Editing a minibinder against a phage tail assembly protein

The binder covers a surface where a strand edge lies beside a helix on a phage tail assembly protein from Chloroflexota. This surface mixes nonpolar side chains with charged groups and exposed backbone.

Target sequence: MPPASLDPNPTKIMYEFEFTLPWGYQDEYGYLHQTGRMRLATARDEIEAWQELQNSNQAYLPIILLTKVVTQLGTIPAHLLGPQVFENLYAADMAYLSEMYLQLNSPPEATAA

Starting binder, 77 residues: SEYELPEELRRFRGPSFRILIWQKERLREAEAEAARTGDTAAAERARRQFDSQVRFNERELGDRPEFREFLRLLLAA

None of these binders has been made or tested, and every structure and binding effect is a prediction. Each variant is compared with the parent sequence, the best design up to that point.

1. Problem: What is R13E+F56Y predicted to do to binding? Solution: It weakens binding. The binder's loop residue R13 rests against target P108 and hydrogen-bonds to the target E109 backbone; glutamate does neither. In binder helix 3, Y56 keeps phenylalanine's contacts and adds hydrogen bonds to target R37 and the target E16 backbone. Placing an acid near target E109 may cost more than these bonds return.

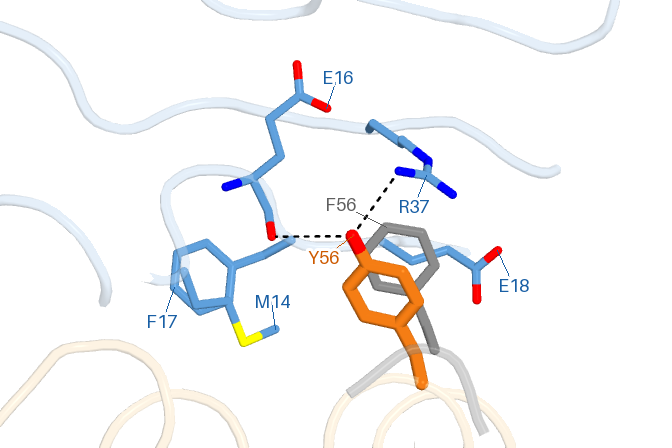
F56Y beside target M14, E16, F17, E18 and R37, with the old side chain gray, the new one orange and target residues blue. In every panel, a dashed line is a polar contact in that particular model; the text goes by what most predictions agree on, which may be fewer bonds.

2. Problem: Should R18F+N57Y be considered a gain-of-binding variant? Solution: No, predicted binding falls sharply, and the binder cannot be placed reliably. In the parent, R18 of helix 2 hydrogen-bonds to the backbone of target Q103 and S106, while N57 of helix 3 touches target M14. Phenylalanine cannot donate those bonds, and tyrosine may crowd the methionine.

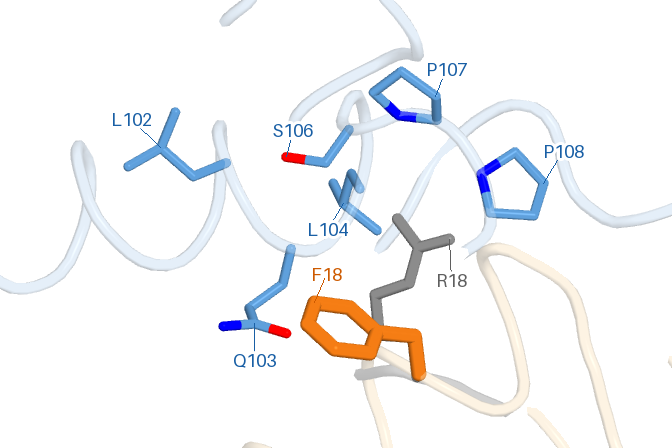
R18F overlaid on the parent's pose, near target Q103, S106 and P107.

3. Problem: Rate P15F+E66D: helps, hurts, or neutral? Solution: It hurts predicted binding badly and leaves the pose uncertain. Binder P15, in helix 2, nestles against target F17, L40 and L104, whereas binder E66, in helix 4, has no lasting contact. Suspicion therefore falls on the phenylalanine, which may not fit where proline does.

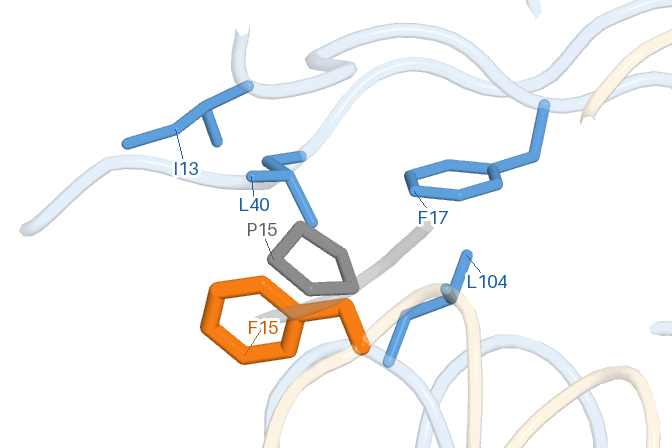
P15F among target I13, F17, L40 and L104.

4. Problem: State how R13K+R64K alters the modelled interaction between binder and target. Solution: The interaction is enhanced. Binder K13 keeps the hydrogen bond to the target E109 backbone but gives up target P108. In another binder loop, K64 lies against target N9 and P10, where arginine only grazed N9. Binder R26 also gains contact with target Y96. Flexible lysines may fit these margins better while preserving charge, though neither edit is isolated. Both carry forward into the new parent sequence.

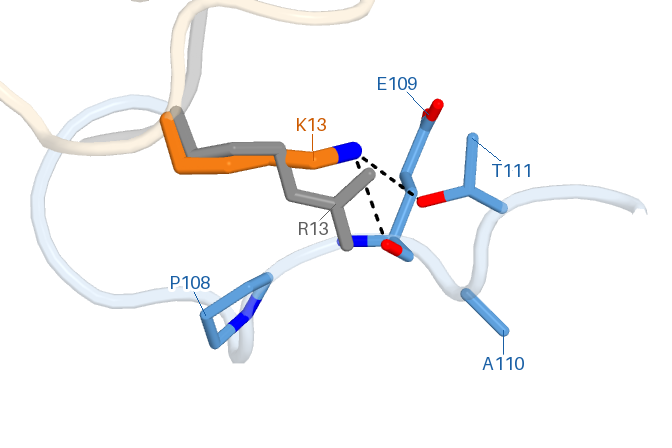
R13K beside target P108, E109, A110 and T111.

5. Problem: What is I19W+R26H predicted to do to binding? Solution: It greatly weakens binding. In binder helix 2, I19 fits against target F17, M100 and L104. Tryptophan reaches target Y96 and Q103 but abandons F17, and neighboring binder W22 loses target M100. Binder H26 also lacks arginine's contact with target Y96. The large indole may disturb a close hydrophobic fit, while histidine may be too short.

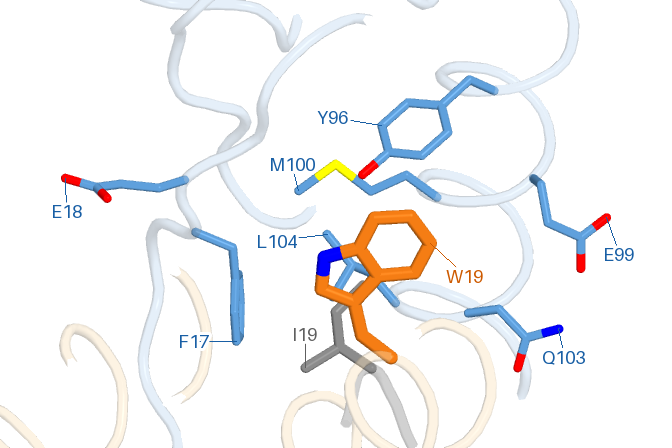
I19W among target F17, Y96, M100, Q103 and L104.

6. Problem: Should K13R+P15M be considered a gain-of-binding variant? Solution: No, the predicted loss is large, and no dependable pose emerges. Binder position 13 merely returns to the starting arginine, which could also bond to the target E109 backbone. Methionine at 15 is the likelier cause, since it puts a long, flexible chain where a compact ring meets target F17, L40 and L104.

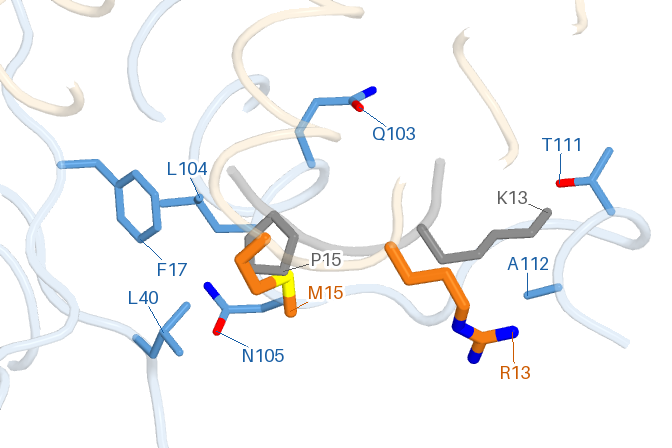
P15M and K13R near target F17, L40, L104 and T111.

7. Problem: Rate E60D+F67Y: helps, hurts, or neutral? Solution: It hurts predicted binding. The parent's E60, in helix 3, forms a salt bridge with target K12 and leans on target M14. Aspartate keeps the charge but loses both contacts, presumably because it is one carbon shorter. Binder position 67, in helix 4, makes no sustained contact with either ring.

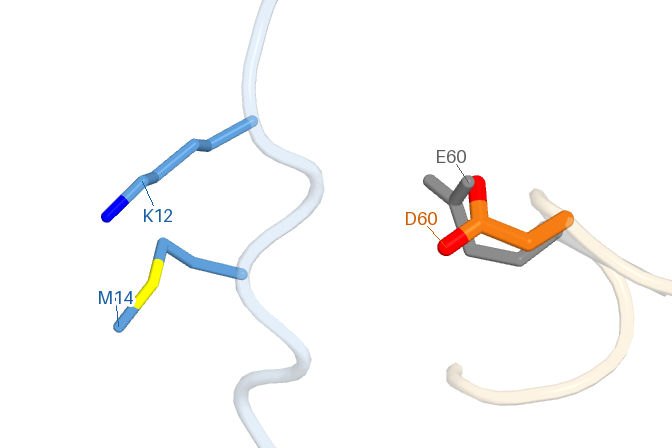
E60D beside target K12 and M14.

8. Problem: State how F56H+F67Q alters the modelled interaction. Solution: The interaction is greatly diminished, and the binder shifts. Binder F56 spans target M14, E16, F17, E18 and R37. Histidine bonds to the E16 backbone and touches E18 but loses the rest, and binder Q23 and R26 release target Y96. Binder Q67 has no regular target contact, though removing a phenylalanine there could disturb the binder's own fold.

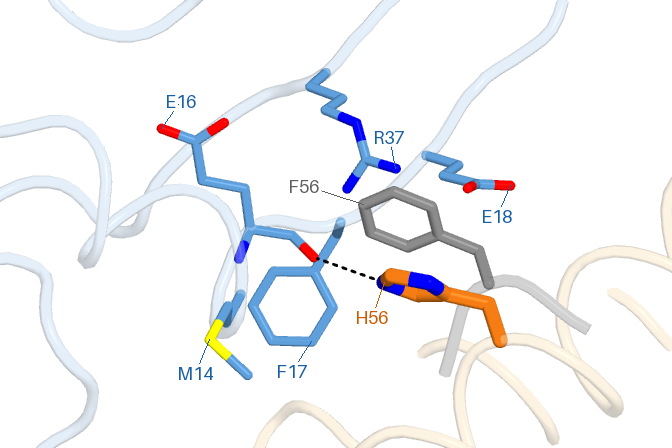
F56H beside target M14, E16, F17, E18 and R37.

9. Problem: What is Q49M+F56T predicted to do to binding? Solution: It weakens binding severely. In binder helix 3, methionine preserves Q49's contact with target Y96 but cannot replace its hydrogen bond to the target T20 backbone. Binder T56 makes only a hydrogen bond to target E18, apparently too short to cover target M14 and F17. Binder E60's salt bridge with target K12 also disappears.

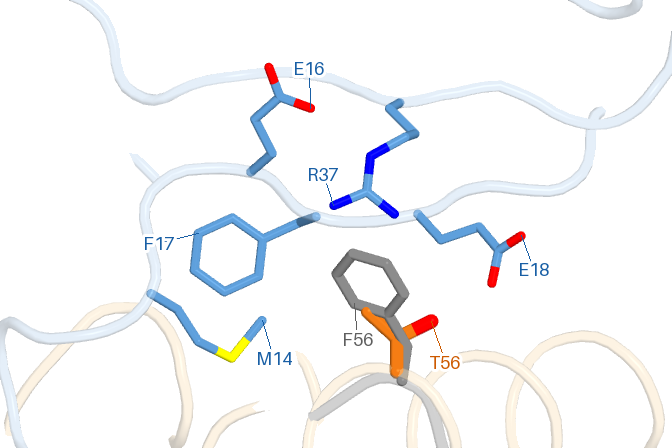
F56T beside target M14, E16, F17, E18 and R37.

10. Problem: Should K13Q+E60L be considered a gain-of-binding variant? Solution: No, predicted binding drops steeply, with no trustworthy placement. Both edits remove a binder charge: K13 bonds to the target E109 backbone, and E60 pairs with target K12. Leucine might suit nearby target M14, but it cannot make a salt bridge. The two effects cannot be separated.

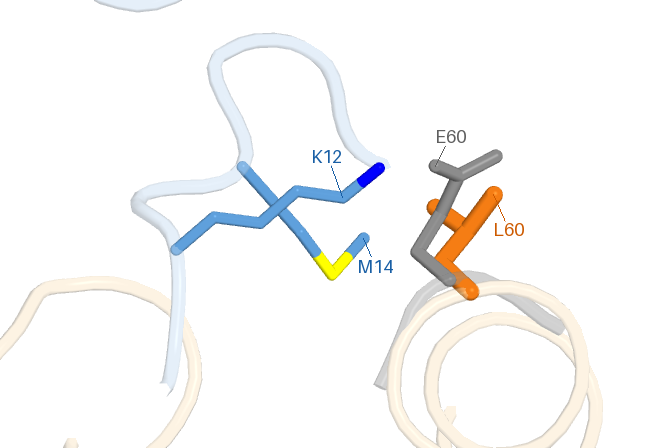
E60L overlaid on the parent's pose, near target K12 and M14.

11. Problem: Rate R26H+Q49N: helps, hurts, or neutral? Solution: It hurts predicted binding considerably. Binder H26 again fails to engage target Y96. Binder N49 hydrogen-bonds to that tyrosine but loses glutamine's bond to the target T20 backbone. A new bond from binder Q53 to the target E18 backbone does not rescue the variant. Both edited positions seem to need longer side chains.

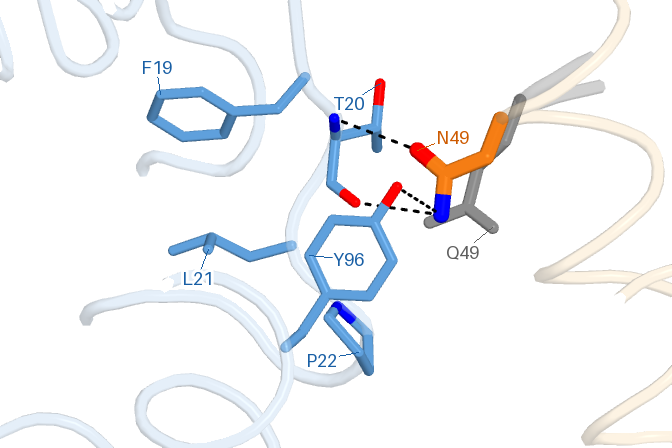
Q49N near target F19, T20, P22 and Y96.

12. Problem: State how W22Y+K64V alters the modelled interaction. Solution: The interaction is much diminished, and the pose becomes unreliable. Binder W22, in helix 2, spreads across target Y96, E99, M100 and Q103, a patch that tyrosine's smaller ring probably covers less well. Valine at binder position 64 may also fall short of target N9 and P10.

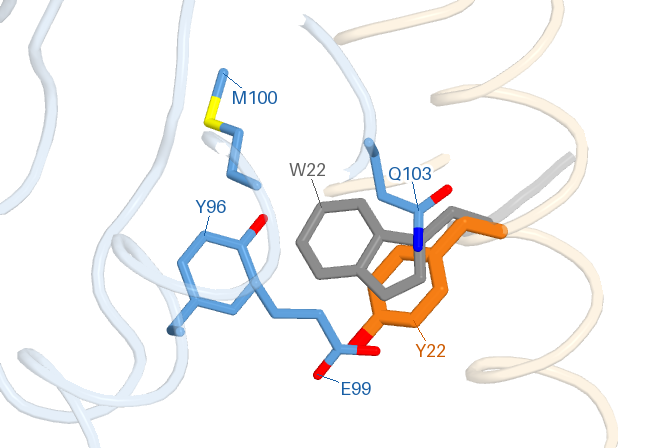
W22Y overlaid on the parent's pose, near target Y96, E99, M100 and Q103.

13. Problem: What is F56Q+N57Q predicted to do to binding? Solution: It strengthens binding. Binder Q56 retains contact with target M14, F17 and E18 and hydrogen-bonds to the backbone of both E16 and E18. Binder Q57, like asparagine, touches target M14. Binder R59 gains a salt bridge with target E18, while binder E60 loses its bridge to target K12. Glutamine's amide can both donate and accept hydrogen bonds, which plausibly suits the strand edge, but the credit belongs to the pair. Both edits join the parent sequence.

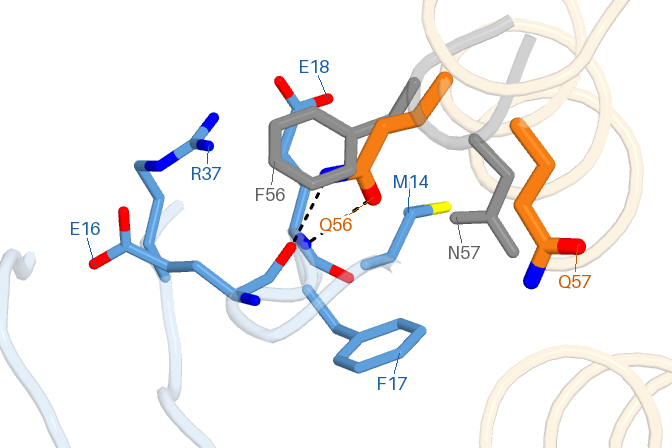
F56Q and N57Q beside target M14, E16, F17, E18 and R37.

14. Problem: Should P15V+E60K be considered a gain-of-binding variant? Solution: No, it loses a great deal of predicted binding, and its position on the target is uncertain. Valine is small but may not reproduce binder P15's rigid fit against target F17, L40 and L104. Lysine at 60 reverses the binder's charge beside target M14, where target K12 could repel it.

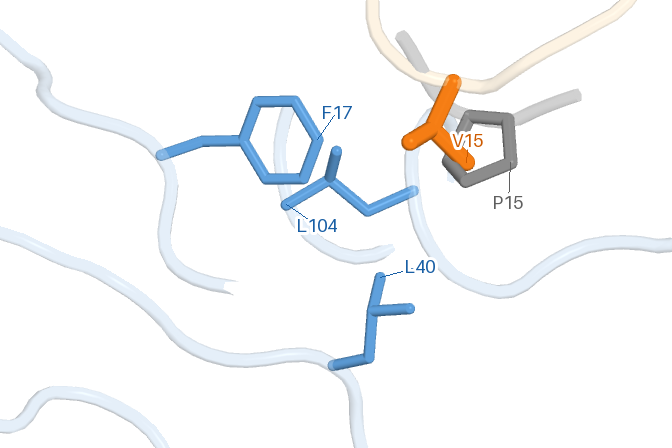
P15V among target F17, L40 and L104.

15. Problem: Rate R59A+E60R: helps, hurts, or neutral? Solution: It hurts predicted binding heavily. Alanine removes the salt bridge from binder helix 3 to target E18. Binder R60 leaves target M14 for target Y15 and the E16 backbone, bringing its positive charge close to target R37. A lost attraction and a new repulsion probably outweigh the added contacts.

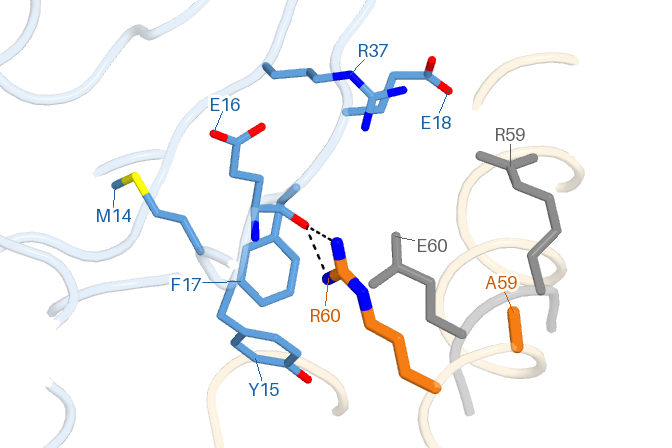
R59A and E60R near target M14, Y15, E16, E18 and R37.

16. Problem: State how R18K+E60N alters the modelled interaction. Solution: The interaction is strongly diminished, and the binder moves. Binder K18 keeps the hydrogen bond to the target Q103 backbone and adds one to that of target S106, so its own contacts do not explain the loss. Binder N60 trades target M14 for Y15. The shift may be the cost, as binder S16 leaves target F17 and binder Q23 and R26 leave target Y96.

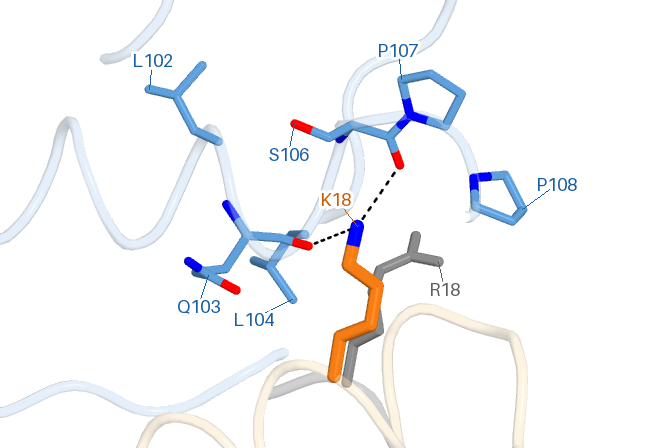
R18K beside target Q103, L104, S106 and P107.

17. Problem: What is R59Q+E60Q predicted to do to binding? Solution: It weakens binding by a wide margin. Binder Q59 loses the salt bridge to target E18, and binder Q60 leaves target M14 and only brushes target E16. The pose shifts, again pulling binder S16 off target F17 and binder Q23 and R26 off target Y96. The charged pair on helix 3 may help keep helix 2 aligned.

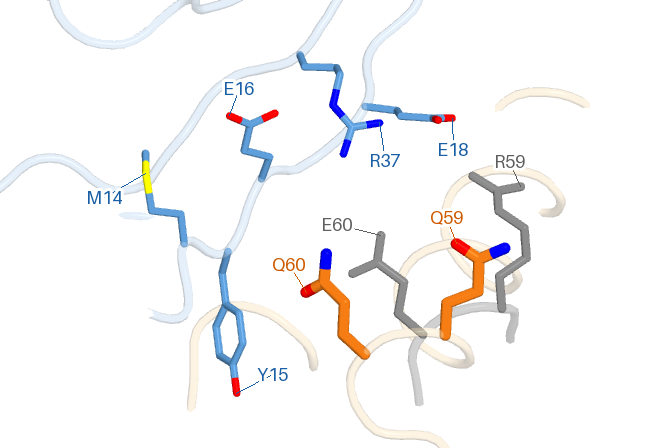
R59Q and E60Q near target M14, Y15, E16, E18 and R37.

18. Problem: Should R18Y+Q53L be considered a gain-of-binding variant? Solution: No, predicted binding is far weaker, and no credible pose is found. The parent's R18 bonds to the target Q103 backbone, and its Q53, in helix 3, bonds to the target E18 backbone. Leucine's side chain cannot hydrogen-bond, and a rigid tyrosine may struggle to mimic arginine.

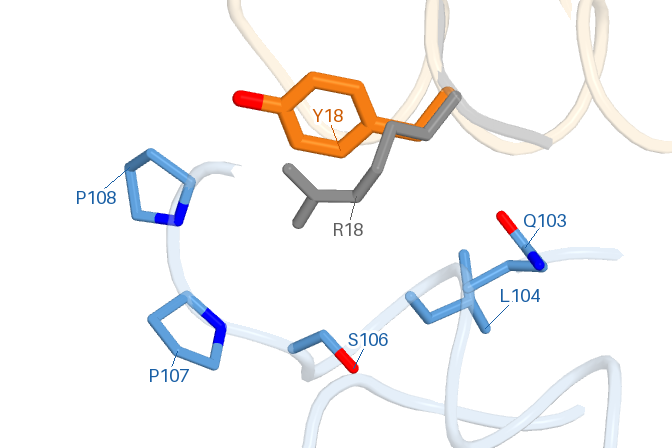
R18Y overlaid on the parent's pose, near target Q103, S106 and P107.

19. Problem: Rate R18S+W22Y: helps, hurts, or neutral? Solution: It hurts predicted binding greatly and leaves the placement in doubt. Both edits shrink binder side chains that meet target Q103. Serine probably cannot reach that residue's backbone, and tyrosine offers the target helix less surface than tryptophan.

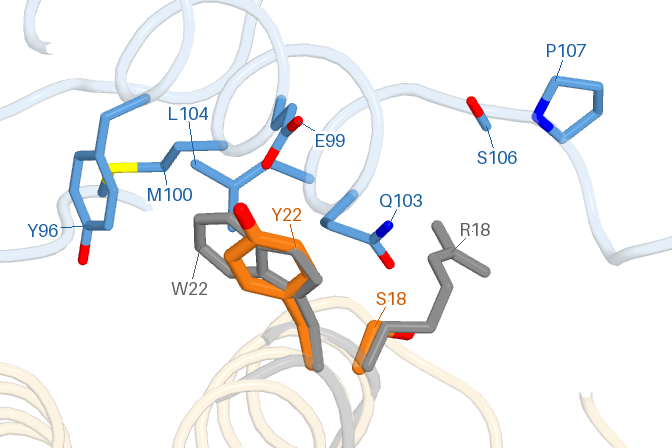
R18S and W22Y overlaid on the parent's pose, near target Y96, E99, M100 and Q103.

The best design overall is variant 13, which carries R13K+F56Q+N57Q+R64K. Its interface is modelled with confidence, and it is predicted to bind far better than the starting binder.

Final sequence: SEYELPEELRRFKGPSFRILIWQKERLREAEAEAARTGDTAAAERARRQFDSQVRQQERELGDKPEFREFLRLLLAA

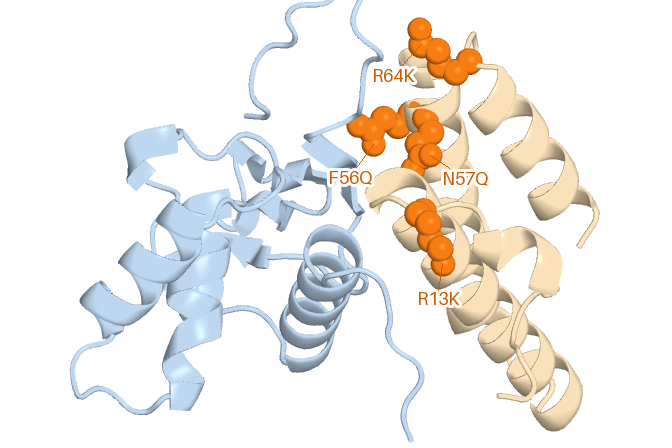
The final complex, with the target pale blue, the binder pale orange and side chains that differ from the start as orange spheres.

What does this target want from a binder? Because every edit comes paired, preferences at single positions are inferences. On binder helix 2, the predictions favor compact P15 and aliphatic I19 against the hydrophobic patch of target F17, L40, M100 and L104. They also favor a broad tryptophan at 22 over the target helix, arginine at 18 for the target Q103 backbone, and Q23 and R26 reaching target Y96.

On binder helix 3, they favor glutamines at 49, 53 and 56, long enough to hydrogen-bond to the target backbone at T20, E18 and E16. Binder R59 supplies a positive partner for target E18, while binder Q57, E60 and L61 surround target M14. Lysines at binder positions 13 and 64 arrive with a predicted gain, though neither is among the final interface's main contacts.

The predictions disfavor replacing binder P15, enlarging I19, shrinking W22 or R26, and putting aromatics at 18. They also disfavor giving up backbone hydrogen bonds or placing a positive charge near target R37. Every variant that replaces binder E60 fares worse, even with aspartate or glutamine, which suggests that both its length and its charge matter.